# Fitting an antibody to a YdbC family protein

How does an antibody grip a surface where charged and oily side chains lie side by side? This site on a YdbC family protein from Bacillota mixes lysine, arginine and glutamate with aromatic rings and methionine, across strands and loops. A binder must cover the nonpolar parts without stranding a charge away from water.

Target sequence: MNKFKYEIKKHIGIISTSSDEKVATEVNIISYNDAPEKVDIRSWNKETGRMYKGIALTYSEAQTLKDLLSNLEEN

Starting antibody Fv: VH: QVQLQQSGPELVRPGVSVKISCKGSGYSNTVYFMHWVKQSHAESLEWIGVINVDNRKTNYNQKFKDKATMTVDISSSTAYLELARLTSEDSAIYYCAREEPFLNGFQYWGQGTLVTVSS VL: DIVMTQTPKFLLVSAGDKVTITCKASQSVSEDITWYQQKPGQSPKLLIYYASNRHTGVPDRFTGSGYGTDFTFTISTVQAEDLAVYFCQQLYGDPLTFGGGTKVEIK

Computed backbone of the complex, before any changes:
Amino acid sequence: MNKFKYEIKKHIGIISTSSDEKVATEVNIISYNDAPEKVDIRSWNKETGRMYKGIALTYSEAQTLKDLLSNLEEN
Amino acid sequence: QVQLQQSGPELVRPGVSVKISCKGSGYSNTVYFMHWVKQSHAESLEWIGVINVDNRKTNYNQKFKDKATMTVDISSSTAYLELARLTSEDSAIYYCAREEPFLNGFQYWGQGTLVTVSS
Amino acid sequence: DIVMTQTPKFLLVSAGDKVTITCKASQSVSEDITWYQQKPGQSPKLLIYYASNRHTGVPDRFTGSGYGTDFTFTISTVQAEDLAVYFCQQLYGDPLTFGGGTKVEIK
């Protein structure tokens, strides 16, 4: 029987919120099940803490993503 | 092995309230979300709402906001659904259903509680 | 509210037939669709989550696909024990909503 837990180590910021402000897409530093920290990008229901599908990146992967995103051109 | 045991059937008169229990067993402390679902007939499932069992925060389907109250007793691992001012339209089977983080779906369901509102 | 239109409402099939059920969402729900089976007298059972992932222990004759608004659930070779009502559910936005169900009977 496995225990699921997580700890948000640091809130980095909010990418967006839903129009009713109940759901926010956030970037957080999270440890899942006491594993090494990840840069987590996902949506959360702010009222309940329900978690939507997202992506958890190593710090190295997040730095690569940062570099890739810096090359975006406005459309 | 997670199991959800609901309280037994209720036969009640219009205008009263009923409180349905849903006791969890077979798990240790963990983050999860308890949902409540109404089944009026074999092909009608309606979501009532969700309660976060760690912090007791709730989100209700607006349709049920004045009908239903969800609570949890963390010490007994029991979630509750209270239905107020019952009418014949509230006659249904009510399920508790557990959502695990990241699963996107209700993996564990109680056996259902039949509520019959007789006039 | 996001409306899930599930078709067909009813199927009468022979064992061995392929069953196809669809759900259409009134707006995009990404891949946040779950499929349930409810056999007579039982609670719903989760079969497919995130549109296409089979839950543990679910036979491989059950499959799901789709993204956005159009989703399909298939039983490749239906068996007698597959007699049930099947539901889709979107979990993308609150309130969470179910399709109207598809009753599958085996002749």

All structures and binding outcomes here are predictions, with no measured affinity behind them. Numbering runs sequentially along each chain, rather than by an antibody convention. Each variant is built on the running best and compared with it.

## Heavy-chain Ser28 to Thr, Asn29 to Phe, Val31 to Asp; light-chain Leu91 to Met

In CDR-H1, Ser28 grazes the target's Lys3, Asn29 has no steady partner, and Val31 rests against the target's Tyr6. Light-chain Leu91 skims the target's Arg50 and Tyr52. What happens when all four change?

Prediction: The variant ranks lower and is dropped. It has no reliable pose. A carboxylate may be a poor replacement for valine against an aromatic ring, but no single change can be blamed.

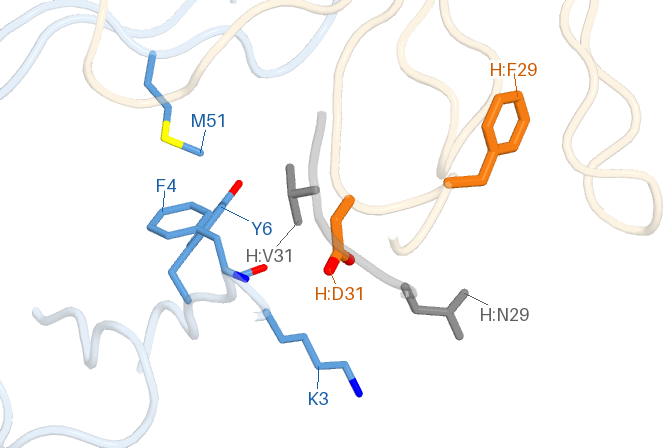
Heavy-chain Val31 to Asp and Asn29 to Phe, overlaid on the earlier pose near target Phe4 and Tyr6, with old side chains gray, new ones orange and target residues blue. Each close-up shows one of several predicted models, with close polar atoms joined by dashes; the text goes by what most predictions agree on, which may be fewer bonds.

## Heavy-chain Lys57 to Arg

Lys57, in CDR-H2, lies against the target's Glu47. Does the kind of positive group matter?

Prediction: The ranking is essentially unchanged, so lysine stays. Arginine reaches the target's Thr48 as well as Glu47, but both side chains are long and cationic, and they appear to do similar work.

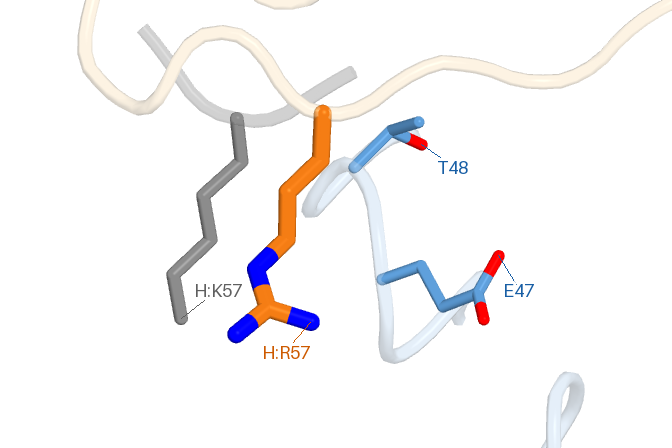
Heavy-chain Lys57 to Arg beside target Glu47 and Thr48.

## Light-chain Glu31 to Asp

Glu31, in CDR-L1, forms a salt bridge with the target's Lys53. What does shortening it by a carbon do?

Prediction: The effect is about neutral, and glutamate stays. Aspartate keeps the bridge. Elsewhere, heavy-chain Phe102 gains packing while hydrogen bonds to the target's Phe4 and Asn45 disappear, perhaps an even trade.

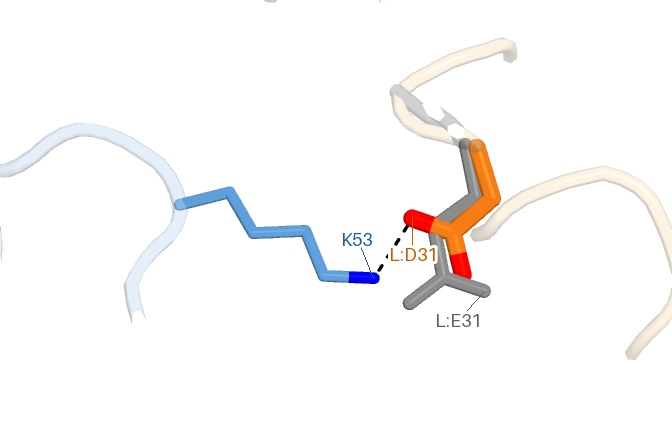
Light-chain Glu31 to Asp near target Lys53, with the old binder overlaid on the new pose.

## Heavy-chain Thr58 to His

Thr58, in CDR-H2, only brushes the target's Glu47 and Thr48. How does a ring fare here?

Prediction: The variant ranks higher and becomes the running best. Histidine makes equally faint contact, so its own interactions do not explain the gain. The effect may be indirect: heavy-chain Phe33 now meets the target's Met51, and heavy-chain Pro101 and Phe102 reach Tyr6, although contacts with the target's Phe4 and Asn45 are lost.

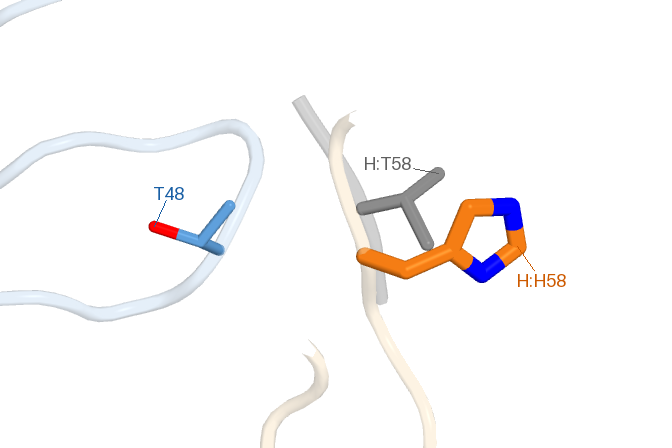
Heavy-chain Thr58 to His near target Thr48.

## Light-chain Glu31 to Asp, with heavy-chain His58

In the running best, Glu31 both leans on the target's Lys53 and pairs with its charge. What does aspartate do in this setting?

Prediction: Predicted affinity decreases sharply, and glutamate stays. No dependable pose emerges. Since the same change was neutral earlier, the reach needed may depend on how the rest of the antibody sits.

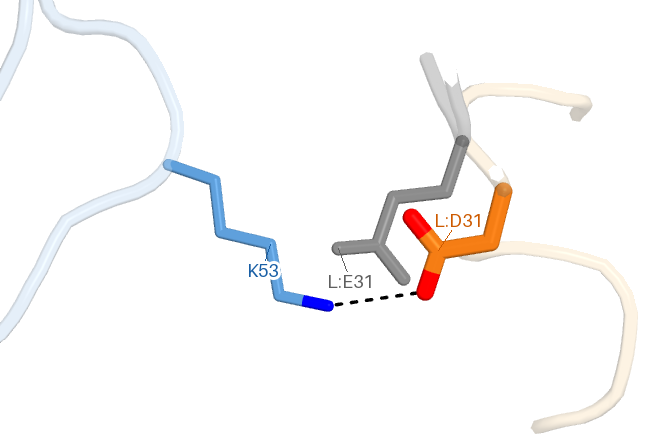
Light-chain Glu31 to Asp beside target Lys53.

## Heavy-chain Phe102 to Trp

Phe102, in CDR-H3, nestles among the target's Tyr6, Tyr32, Arg42, Trp44 and Met51. What follows from enlarging its ring?

Prediction: The change is computed to be strongly unfavorable and is discarded. The complex cannot be placed with confidence. Tryptophan is plausibly too bulky for this largely nonpolar pocket.

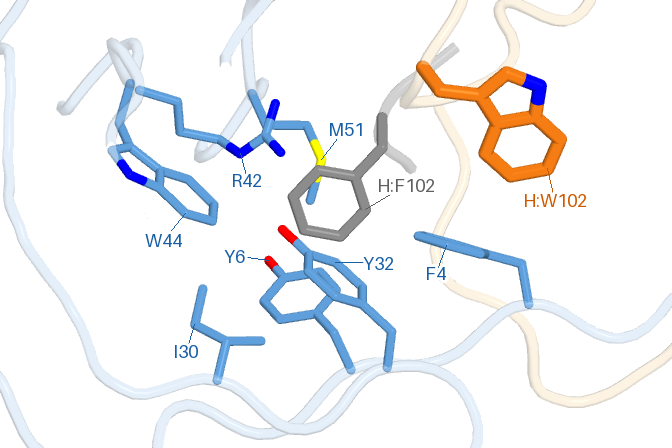
Heavy-chain Phe102 to Trp among target Phe4, Tyr6, Tyr32, Arg42, Trp44 and Met51.

## Heavy-chain Phe102 to His

Phenylalanine again starts among those aromatic, arginine and methionine side chains. What about a smaller, more polar ring?

Prediction: This variant ranks lower, so phenylalanine remains. The pose is again uncertain. Histidine's nitrogens probably give up water here without finding suitable partners.

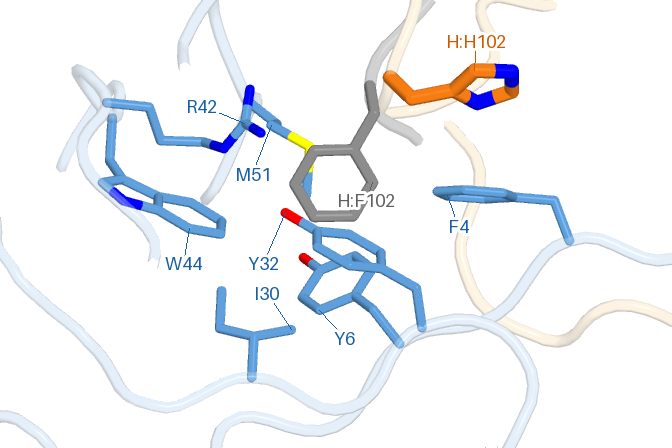
Heavy-chain Phe102 to His among target Phe4, Tyr6, Tyr32, Arg42, Trp44 and Met51.

## Heavy-chain Glu100 to Ser

Glu100, in CDR-H3, has no lasting contact with the target. Does a small neutral residue make a difference?

Prediction: The predicted effect is strongly negative, and Glu100 stays. There is no trustworthy pose, and contacts offer no explanation. The glutamate might shape its loop or attract this lysine-rich site from a distance.

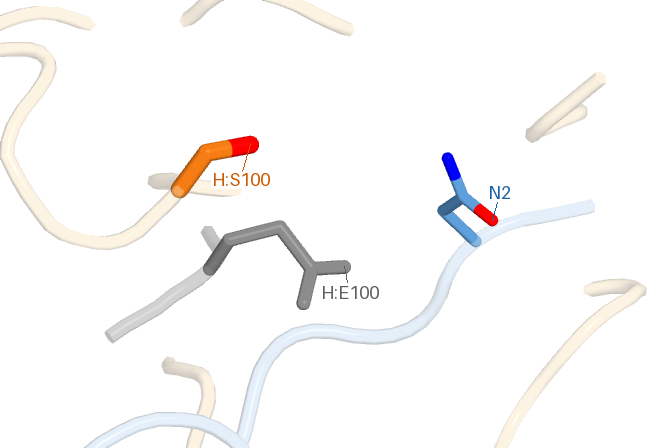
Heavy-chain Glu100 to Ser near target Asn2.

## Light-chain Asp94 to Asn

Asp94, in CDR-L3, sits close to the like charge of the target's Glu47. What comes of neutralizing it?

Prediction: Predicted affinity holds about steady, and aspartate is retained. Asparagine just grazes the target's Asn45, while heavy-chain Asn59 gains a hydrogen bond to Glu47 and contact with Thr48. The repulsion seems to cost little.

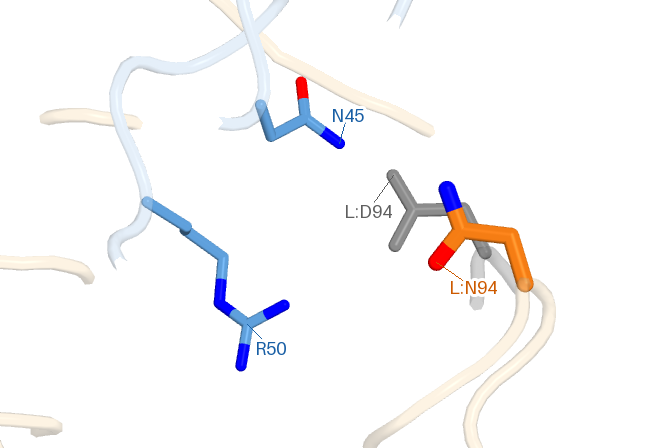
Light-chain Asp94 to Asn near target Asn45 and Arg50.

## Heavy-chain Asn29 to Tyr, Asn52 to Tyr; light-chain Tyr50 to Arg, Leu91 to Phe

These asparagines hydrogen-bond to the target's backbone, Asn29 at Phe4 and Lys5, and Asn52 at Thr48. Light-chain Tyr50 lies along the target's Lys53 and bonds to its backbone, while Leu91 skims the target's Arg50 and Tyr52. How does the combination fare?

Prediction: It ranks far lower and is set aside. No convincing pose is found. Lost hydrogen bonds, added bulk or an arginine facing a lysine could each contribute.

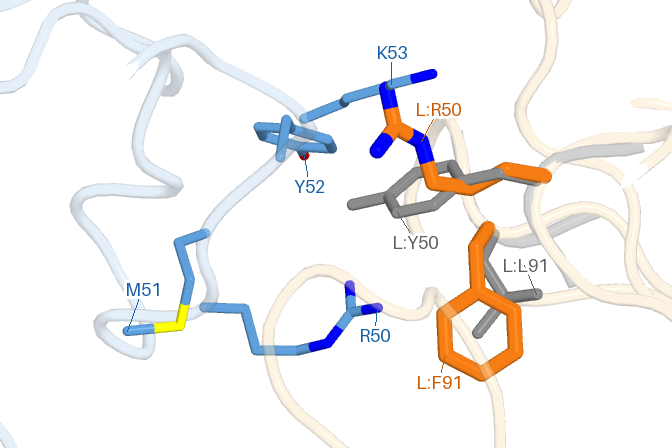
Light-chain Tyr50 to Arg and Leu91 to Phe, overlaid on the earlier pose near target Arg50, Tyr52 and Lys53.

## Heavy-chain Lys57 to Arg, Asn59 to Gly, Asn104 to Leu, Gly105 to Ala

Lys57 rests on the target's Glu47 and Thr48, which Asn59 only brushes. Asn104 and Gly105, in CDR-H3, have no steady partners. What comes of altering both loops?

Prediction: Predicted affinity increases, and all four changes enter the running best. Arg57 hydrogen-bonds to the target's Lys46 backbone, and Leu104 lies against the target's Tyr52. Gly59 remains peripheral, and Ala105 makes no steady contact. Heavy-chain Asn52 and light-chain Tyr50 lose their bonds to the target's backbone.

Leucine against an aromatic ring is an appealing explanation, and arginine alone was neutral earlier, but the credit belongs to the group.

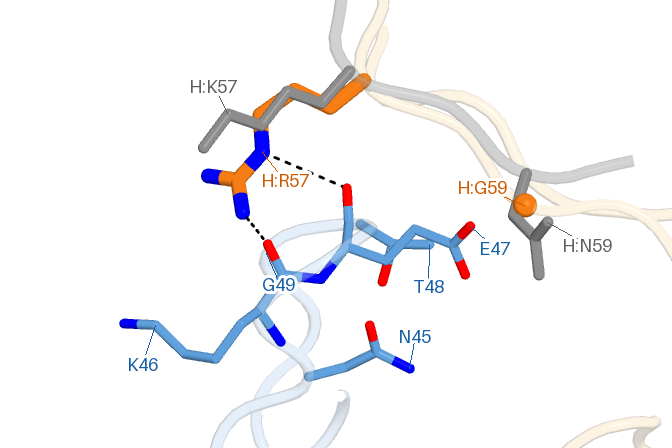
Heavy-chain Lys57 to Arg and Asn59 to Gly beside target Lys46, Glu47 and Thr48.

## Light-chain Leu96 to Trp

Leu96, in CDR-L3, makes glancing contact with the target's Arg50. What does a broad aromatic face do here?

Prediction: The variant ranks much lower, and leucine stays. Its pose is unresolved. Tryptophan can stack on arginine, but here it may crowd the target's Arg50 or the junction between the antibody chains.

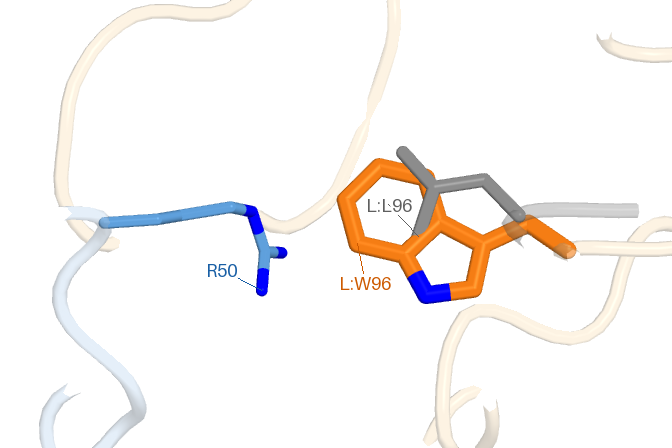
Light-chain Leu96 to Trp near target Arg50.

## Heavy-chain Phe102 to Leu

Phe102 now touches the target's Phe4, Tyr6, Tyr32, Arg42, Trp44 and Met51. Does this position need a ring?

Prediction: The variant ranks about level, and phenylalanine is kept. Leucine holds only the target's Phe4 and Met51, and some neighboring packing lapses. Taken with tryptophan and histidine, this suggests that nonpolar character and moderate size matter more than aromaticity.

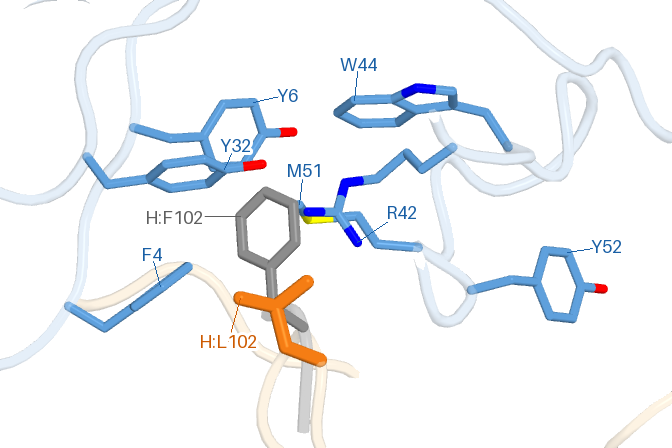
Heavy-chain Phe102 to Leu among target Phe4, Tyr6, Tyr32, Arg42, Trp44 and Met51.

## Heavy-chain Glu99 to Asp

Glu99, in CDR-H3, makes a salt bridge with the target's Arg50. Are the two acids interchangeable?

Prediction: Predicted affinity decreases steeply, so glutamate remains. The bridge survives, but heavy-chain Thr30, Phe33 and Phe102 lose packing against the target's Phe4, Met51 and Tyr6, respectively. The shorter acid may keep its partner only by shifting the surrounding fit.

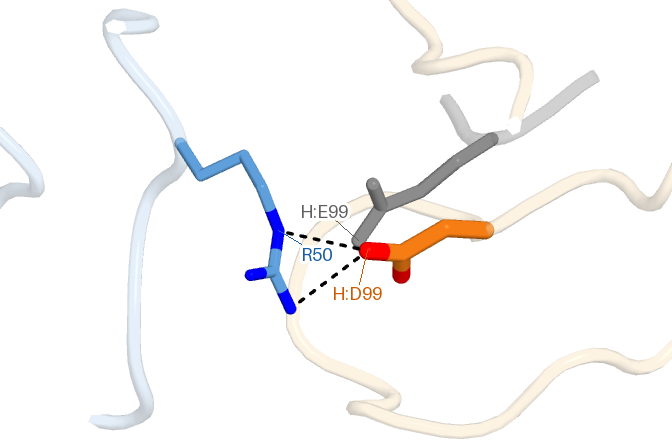
Heavy-chain Glu99 to Asp beside target Arg50.

## Light-chain Asp94 to Tyr

Asp94 now hydrogen-bonds to the target's Asn45, still near Glu47. How does a large neutral side chain compare?

Prediction: The change is computed to be unfavorable and is not kept. Tyrosine lies against the target's Asn45, Thr48 and Arg50 and hydrogen-bonds to Thr48 and Arg50, so added contacts do not explain the outcome. Because asparagine was tolerated, bulk is a likelier cause than lost charge.

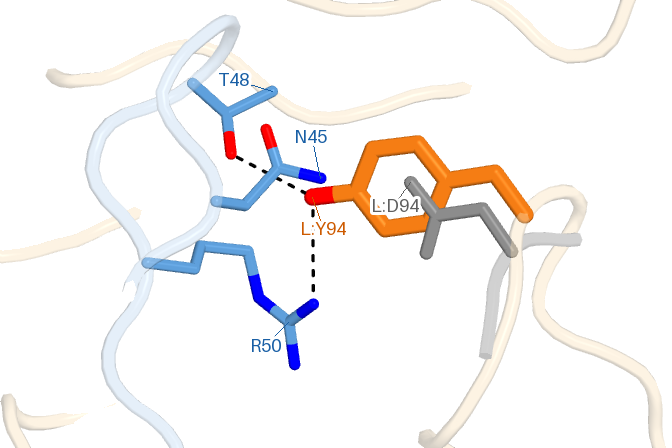
Light-chain Asp94 to Tyr beside target Asn45, Thr48 and Arg50.

## Heavy-chain Phe33 to Met, Arg57 to Glu, Glu99 to Asp; light-chain Tyr50 to Trp

Phe33 covers the target's Gly49, Arg50 and Met51, and Arg57 engages its Lys46 backbone and Thr48. Glu99 pairs with the target's Arg50, while light-chain Tyr50 rests on Lys53. What if all are exchanged?

Prediction: The combination is computed to be highly unfavorable and is dropped. No clear pose results. Asp99 was already costly alone, and Glu57 may be repelled by the target's Glu47, but the individual shares are unknown.

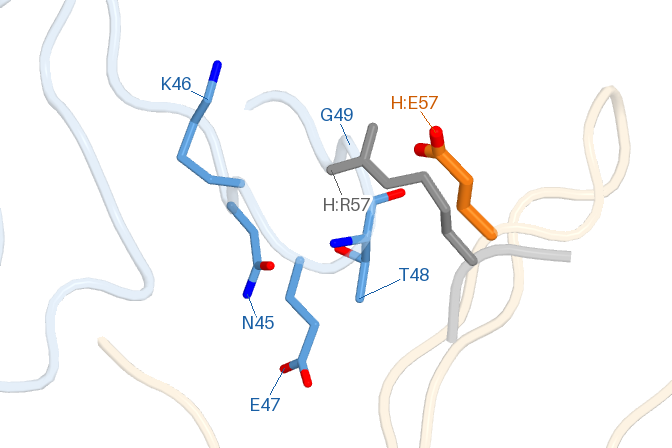
Heavy-chain Arg57 to Glu near target Lys46, Glu47 and Thr48.

## Heavy-chain Leu103 to Thr

Leu103, in CDR-H3, has no persistent target contact. What does a smaller, polar residue do?

Prediction: The predicted effect is positive, and this becomes the running best. Threonine also makes no steady contact. However, neighboring Phe102 gains a backbone-to-backbone hydrogen bond with the target's Met51, and heavy-chain Val31 reaches the target's Phe4, while some packing elsewhere is lost. Threonine may help the loop adopt a better-fitting shape.

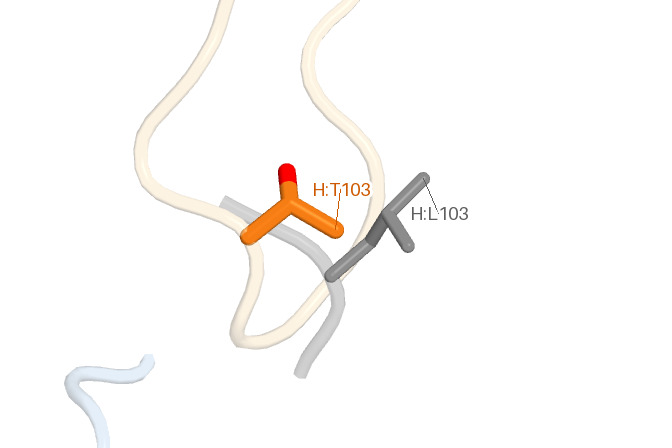
Heavy-chain Leu103 to Thr, with no target residue close enough to be drawn.

## The overall best design

This design carries heavy-chain Lys57 to Arg, Thr58 to His, Asn59 to Gly, Leu103 to Thr, Asn104 to Leu and Gly105 to Ala. It ranks far higher than the start, although its predicted interface is only moderately confident.

Final antibody Fv: VH: QVQLQQSGPELVRPGVSVKISCKGSGYSNTVYFMHWVKQSHAESLEWIGVINVDNRRHGYNQKFKDKATMTVDISSSTAYLELARLTSEDSAIYYCAREEPFTLAFQYWGQGTLVTVSS VL: DIVMTQTPKFLLVSAGDKVTITCKASQSVSEDITWYQQKPGQSPKLLIYYASNRHTGVPDRFTGSGYGTDFTFTISTVQAEDLAVYFCQQLYGDPLTFGGGTKVEIK

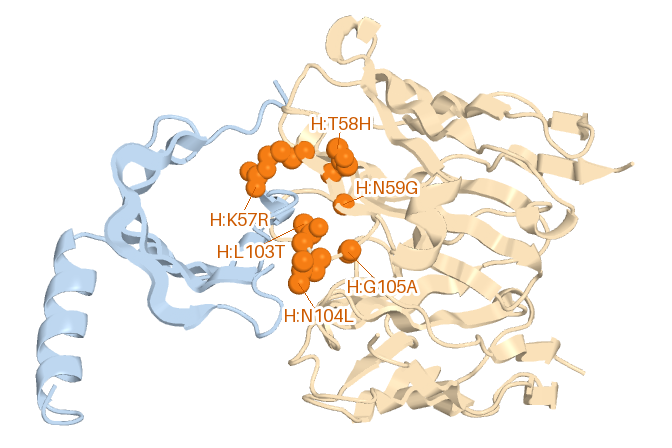
The final complex, with the target pale blue, the binder pale orange and side chains differing from the start as orange spheres.

## What does this target want?

The predictions favor nonpolar cover for the target's Phe4 and Met51, supplied by heavy-chain Pro101 and Phe102. Phenylalanine or leucine suits position 102, whereas tryptophan and histidine do not. Heavy-chain Val31, Phe33 and Leu104 extend that cover to the target's Tyr6, Arg50 and Tyr52, though their separate contributions are untested.

Among charges, the predictions favor glutamate at heavy-chain 99 for the target's Arg50 and at light-chain 31 for its Lys53. Aspartate is costly at the first and unreliable at the second. Arginine or lysine suits heavy-chain 57 beside the target's Glu47 loop, and a small polar residue suits light-chain 94.

They also favor avoiding large aromatics at light-chain 94 and 96, and keeping heavy-chain His58, Glu100 and Thr103, which appear to matter despite having little or no contact with the target.